User: How can a small helical binder cover a greasy surface, rich in phenylalanine and methionine, while accommodating the charged residues around it? The target is a membrane lipoprotein lipid attachment site-containing protein from Gammaproteobacteria.

Target sequence: MKKIFLVSIMLLLTACSGSPSEGDIEDQVTEKLLGDGGDEYFEIDNFEKTNGFDKDDRTYIADVKYDVVFKKSLKEIAKEMEKEAKNSGSPFGAAGAGFGVMALSMEYGNFKEGHTVTKEEKIKLIKTENGWRISE

Starting binder: SSFFFFLPFMDKKEILKAMKALFKAAEKEAKDNPKDYEKYRKLRRLMSFILNLLESDLEEKEEEEN

The predicted pose of the binder on its target:
Amino acid sequence: MKKIFLVSIMLLLTACSGSPSEGDIEDQVTEKLLGDGGDEYFEIDNFEKTNGFDKDDRTYIADVKYDVVFKKSLKEIAKEMEKEAKNSGSPFGAAGAGFGVMALSMEYGNFKEGHTVTKEEKIKLIKTENGWRISE
Amino acid sequence: SSFFFFLPFMDKKEILKAMKALFKAAEKEAKDNPKDYEKYRKLRRLMSFILNLLESDLEEKEEEEN
Repeated sequence: MKKIFLVSIMLLLTACSGSPSEGDIEDQVTEKLLGDGGDEYFEIDNFEKTNGFDKDDRTYIADVKYDVVFKKSLKEIAKEMEKEAKNSGSPFGAAGAGFGVMALSMEYGNFKEGHTVTKEEKIKLIKTENGWRISE
Repeated sequence: SSFFFFLPFMDKKEILKAMKALFKAAEKEAKDNPKDYEKYRKLRRLMSFILNLLESDLEEKEEEEN
């Protein structure tokens, strides 16, 4: 009885809606960018789906806009990257981290905590049996 | 080994290319030893996010035609 009921409910629940919601897209983008410790350094704010396009029955293109808020200054990020590069034990990682800090400085200057960058992206989502998922 | 600065001769595009190459080499090393991958993970996330952020800005600003 319970097994048959669960299977019937699961079959009904696998029916996807016509398009992904803004909240579903935001959750997936946030998880992709910050889900593995990134929220110590960065925050996603003001997420908005500015447009949506059904490319076909299984593909949705979302135009999104959001703010990346730097929770730490350039100096603090550089210190953490140096620490993590040393902890990694990788000379290539350490050199890459150095280039990364330099590139950040060239693009954003000597930014402080609270610095905000607005991003605009196209997000491709694929319809699966378990719902819409961001395609890499 | 020491990172070598050639600021007068490298633009932002060349610096990012060098960063990507070095990060790719570091990631290969970490994947070859899964125990070392956990030590590398925070660096990987920071580097990945920075690359995504900077490359998106470069594509928007640099190119009308590329």

Expert: Nonpolar side chains gain from burial, whereas charges generally need water or polar partners. The binder's second helix lies along target Phe92 and Phe99, and its third runs past Met81 and Phe42 toward Lys119. All structures and outcomes here are a model's predictions, plausible but never checked by measurement.

User: What does L46I do to the binder?

Expert: It is predicted to be neutral, so the start remains the working design. Like leucine, isoleucine rests against target Tyr41 and Met81, and it also reaches Glu84.

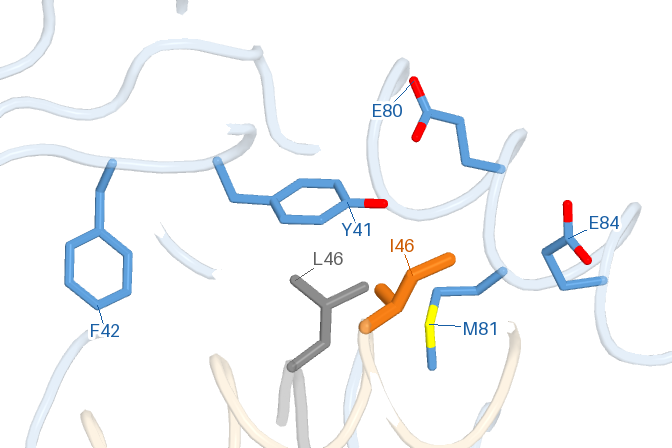
L46I near target Tyr41, Met81 and Glu84, with the old side chain gray, the new one orange and target residues blue. Here and below, any dashes link polar atoms that lie close in one sampled model; the text goes by what most predictions agree on, which may be fewer bonds.

User: And L7R?

Expert: The ranking holds steady, and the swap is dropped. Binder Leu7, in the first helix, only grazes target Met102, and arginine finds no lasting partner.

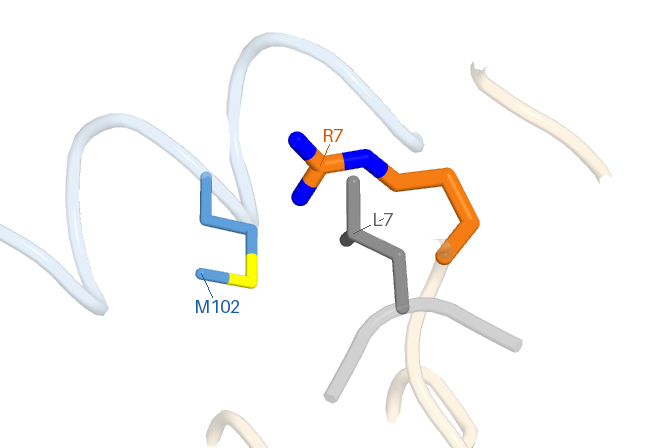
L7R beside target Met102.

User: What about A25G with F49A?

Expert: The pair is predicted to be neutral and is not kept. Glycine nearly loses touch with target Phe92, while binder Ala49 retains target Phe42 but gives up Leu33.

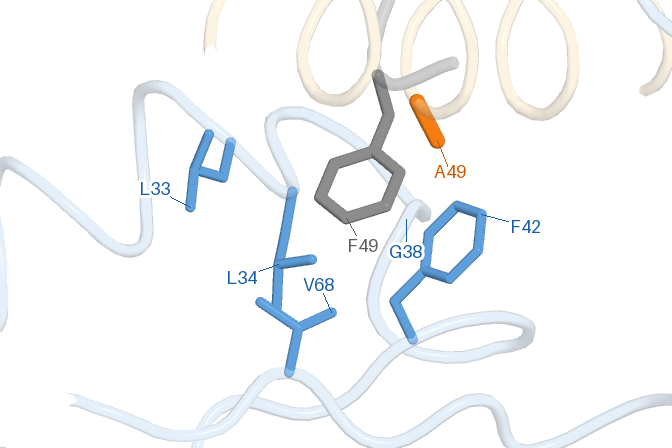
F49A near target Leu33 and Phe42.

User: How do I50V and D57E fare?

Expert: They rank better and enter the working design. Binder Val50 trades target Met81 for Gly100 while staying against Leu104. Binder Glu57 preserves the salt bridge to target Lys119 and adds a hydrogen bond to Tyr108, despite the like charge of Glu107 nearby. Glutamate's longer reach may help, but neither swap is isolated.

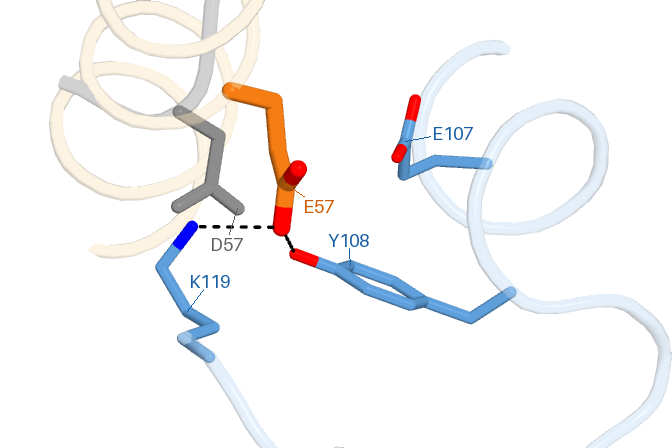
D57E in superimposed binders, with target Glu107, Tyr108 and Lys119.

User: What happens with F6L and D11T?

Expert: No change is predicted, and both are left behind. Neither binder position, in the first helix and the following loop, holds a steady target contact before or after.

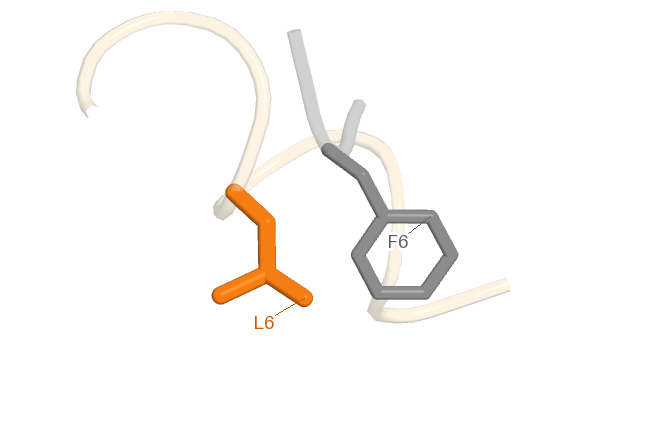
F6L, with no target residue close enough to draw.

User: And F49A by itself?

Expert: This is a predicted gain, and it is kept. In the working design, binder Phe49 touches target Tyr41, Phe42, Ile77, Met81 and Leu104. Alanine retains only Phe42, while binder Leu54 gains target Leu104 and binder Lys61 pairs with target Glu107. Removing the ring may let the helix settle differently. The earlier neutral result included A25G and preceded I50V and D57E, so the benefit seems to depend on context.

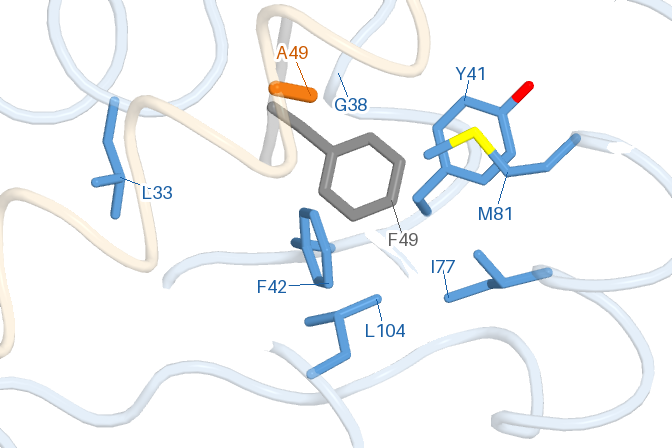
F49A among target Tyr41, Phe42, Ile77, Met81 and Leu104.

User: What comes of L46R with E60R?

Expert: They rank level with the working design, which stays as it is. Binder Arg46 still lies against target Tyr41 and Met81, probably through its hydrocarbon stem, and exchanges Glu80 for Glu40. At binder position 60, a salt bridge to target Lys119 becomes a like-charge encounter, with no net cost apparent.

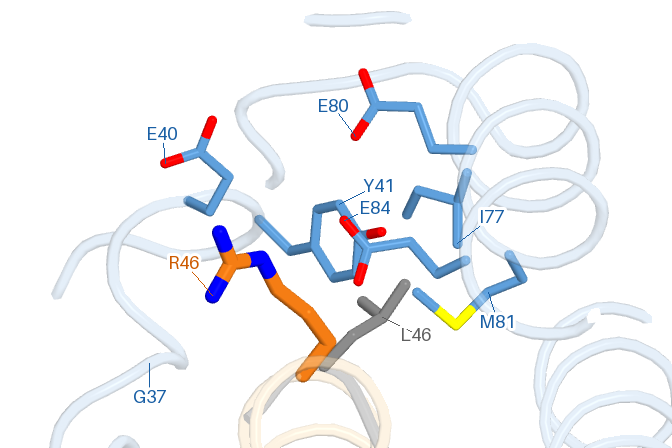
L46R near target Glu40, Tyr41, Glu80 and Met81.

User: How about L22A, E57K and E60L?

Expert: Together they are predicted to be neutral, and none is adopted. Binder Ala22 keeps target Ala95 but loses Phe92, Gly96 and Phe99, and both salt bridges from the replaced glutamates to target Lys119 disappear. The contacts don't explain why such losses are tolerated.

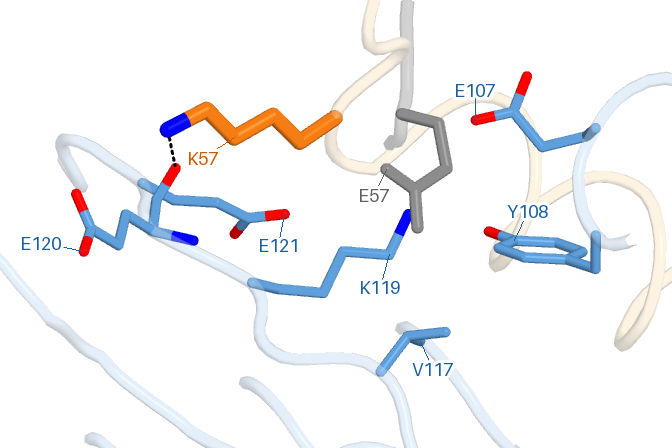
E57K near target Glu107, Tyr108 and Lys119.

User: What of L22F with L46I?

Expert: This variant is predicted to boost binding and becomes the working design. Both positions keep their target neighbors: Phe92, Ala95, Gly96 and Phe99 for binder Phe22, and Tyr41, Glu80 and Met81 for binder Ile46. A ring may fill the space between the target's phenylalanines more fully. L46I alone was neutral, which points toward L22F, though that comparison used an earlier design.

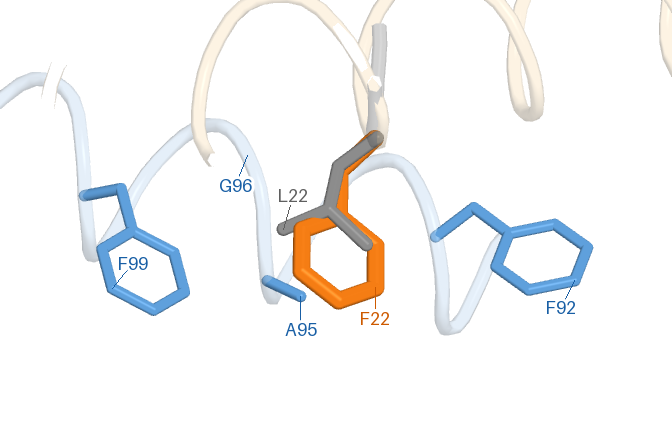
L22F with target Phe92, Ala95, Gly96 and Phe99.

User: And L53D with E57D?

Expert: They rank far worse and are discarded. The variant has no reliably predicted pose, so its contacts are unknown. Binder Leu53 had nestled among target Phe42, Val68, Phe70 and Tyr108, where burying a carboxylate should be costly. That is the likelier cause, since the starting binder already had Asp57, although shortening Glu57 may contribute.

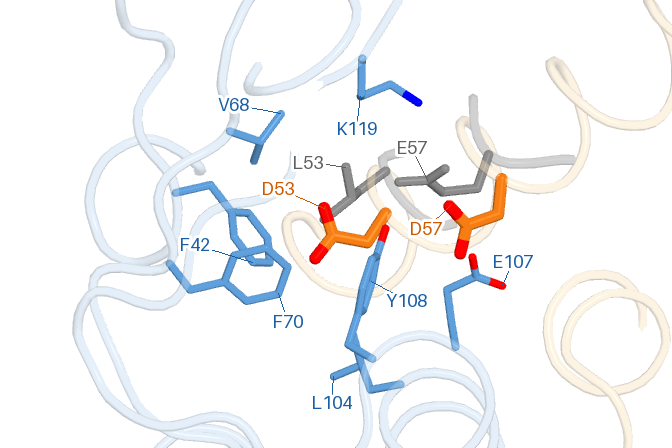
L53D and E57D overlaid on the working design's pose, near target Phe42, Val68, Phe70, Tyr108 and Lys119.

User: What do L43R and R45E do?

Expert: The predicted effect is neutral, so neither stays. Binder Arg43 exchanges packing against target Ala85 and Gly93 for a hydrogen bond to Ser88. Binder Glu45 remains beside target Asp36 but forfeits arginine's salt bridge. Gains and losses may cancel.

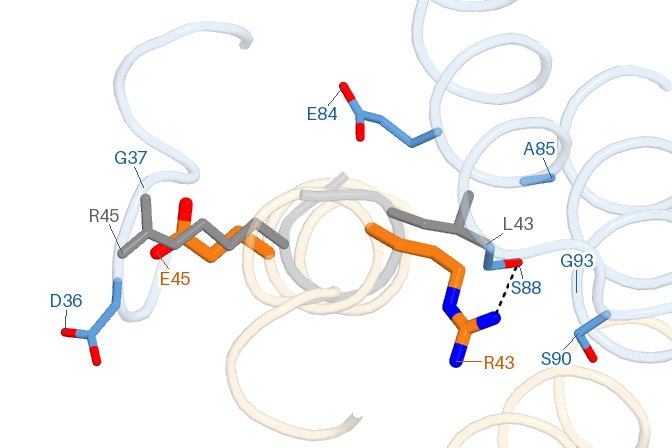
L43R and R45E near target Asp36, Ala85, Ser88 and Gly93.

User: And D11T alone?

Expert: It leaves the ranking unchanged and is set aside. Binder Asp11 now just brushes target Met106, and threonine makes no stable contact, so this loop position seems to contribute little.

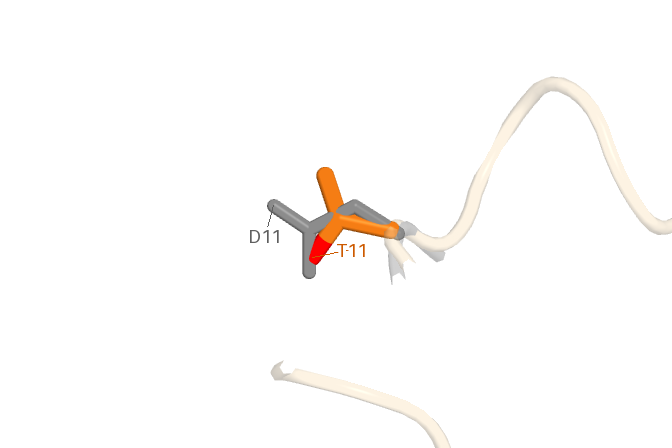
D11T, with no target residue near enough to show.

User: How do A26L, M47E and E59R turn out?

Expert: The combination is predicted to be beneficial and joins the working design. Binder Leu26 meets target Gly93 where alanine touched Phe92. Binder Glu47 stays against target Gly96, picks up Met81 and hydrogen-bonds to the backbone of Ala97, which may offset the cost of putting a charge there. Binder Arg59 gives up glutamate's salt bridge to target Lys32. No single swap can be credited.

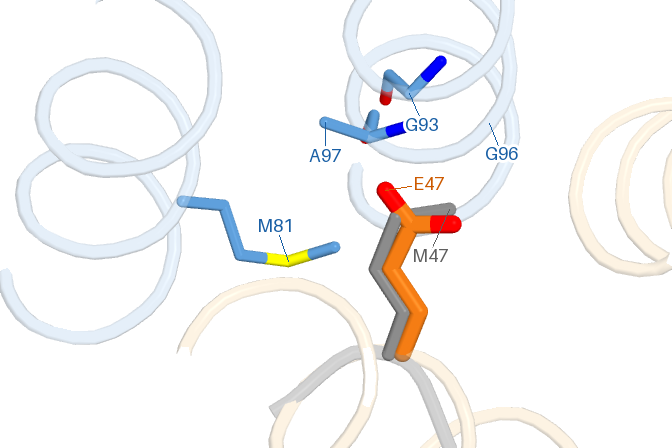
M47E with target Met81, Gly96 and Ala97.

User: What about A18M with E60L?

Expert: Neither gain nor loss is predicted, and they are not retained. Binder Met18 touches target Phe99, as alanine did. Binder Leu60 lies against target Lys119 and Glu121, losing the salt bridge and a hydrogen bond to Glu120's backbone, which again appear dispensable.

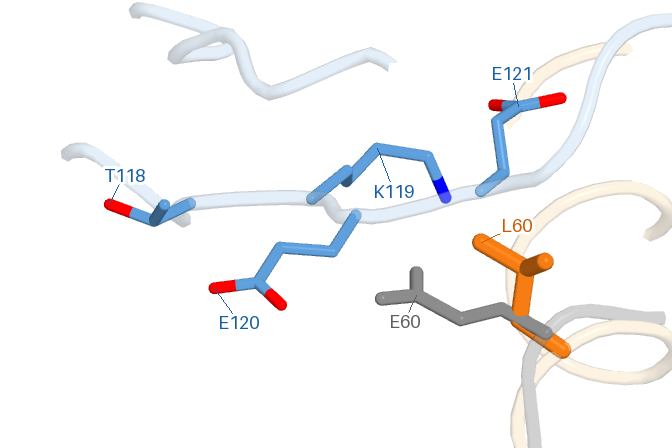
E60L near target Lys119, Glu120 and Glu121.

User: And I15L, A18E and I46L?

Expert: They rank about the same, leaving the working design unchanged. Binder Leu15 covers the same target patch as isoleucine: Phe99, Met102, Ala103 and Met106. Binder Glu18 still touches target Phe99, and Leu46 keeps isoleucine's partners. Leucine and isoleucine look interchangeable here.

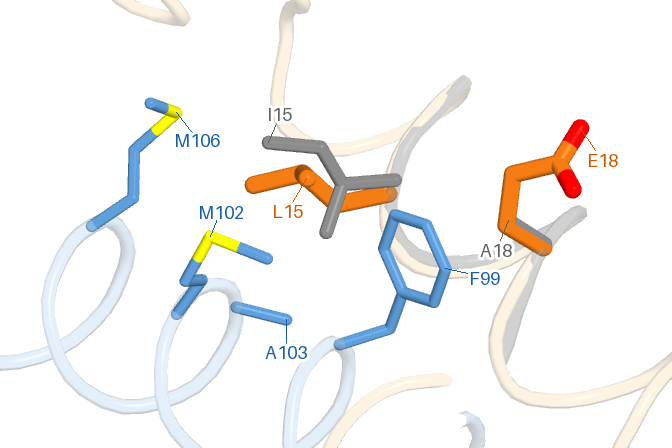
I15L and A18E with target Phe99, Met102, Ala103 and Met106.

User: What happens with M19S, K39N and A49R?

Expert: A large loss is predicted, and all are rejected. Binder Ser19 hydrogen-bonds to the backbone of target Gly96 and keeps Phe99, but loses methionine's contact with Gly100. Binder Asn39 only skims target Ser88, where lysine rested. Binder Arg49 leaves target Phe42 for Gly37, Gly38 and Tyr41, forming a salt bridge with Glu40. The new polar bonds apparently cannot replace the lost packing, though the blame cannot be assigned to one swap.

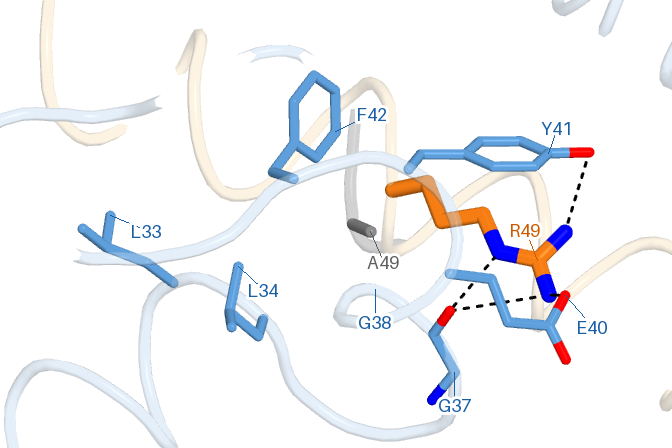
A49R near target Gly37, Glu40, Tyr41 and Phe42.

User: Which design ranks best overall?

Expert: The one carrying L22F, A26L, L46I, M47E, F49A, I50V, D57E and E59R. It ranks far better than the start, and its interface is predicted with confidence.

Final binder: SSFFFFLPFMDKKEILKAMKAFFKALEKEAKDNPKDYEKYRKLRRIESAVLNLLESELREKEEEEN

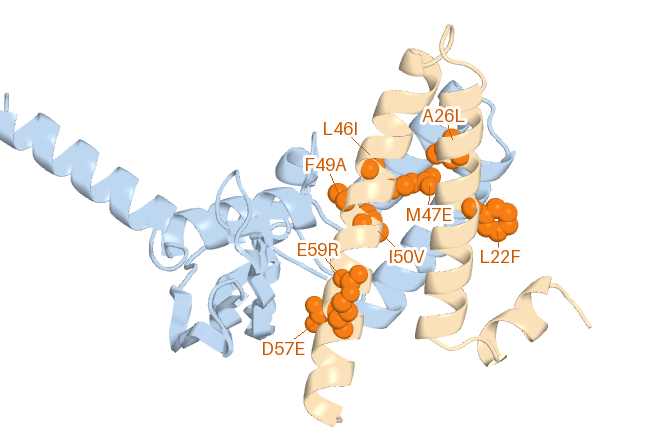
The final complex, with the target pale blue, the binder pale orange and side chains that differ from the start as orange spheres.

User: What does this target want from a binder?

Expert: The predictions favor nonpolar packing from both long helices. On the second, that means leucine or isoleucine at binder position 15, methionine at 19 and probably an aromatic ring at 22, covering the target surface from Phe92 to Met106. On the third, they favor leucine or isoleucine at 46, small residues such as Ala49 and Val50 beside target Phe42, and Leu53 in the pocket lined by target Val68, Phe70 and Tyr108.

Binder Glu47 and Glu57 find polar partners and arrived in better-ranking combinations, but neither is shown to be essential. Binder positions 11, 18 and 60 look permissive. The predictions argue against aspartate at 53 and against combining Ser19, Asn39 and Arg49: an extra salt bridge does not appear to make up for lost hydrophobic fit.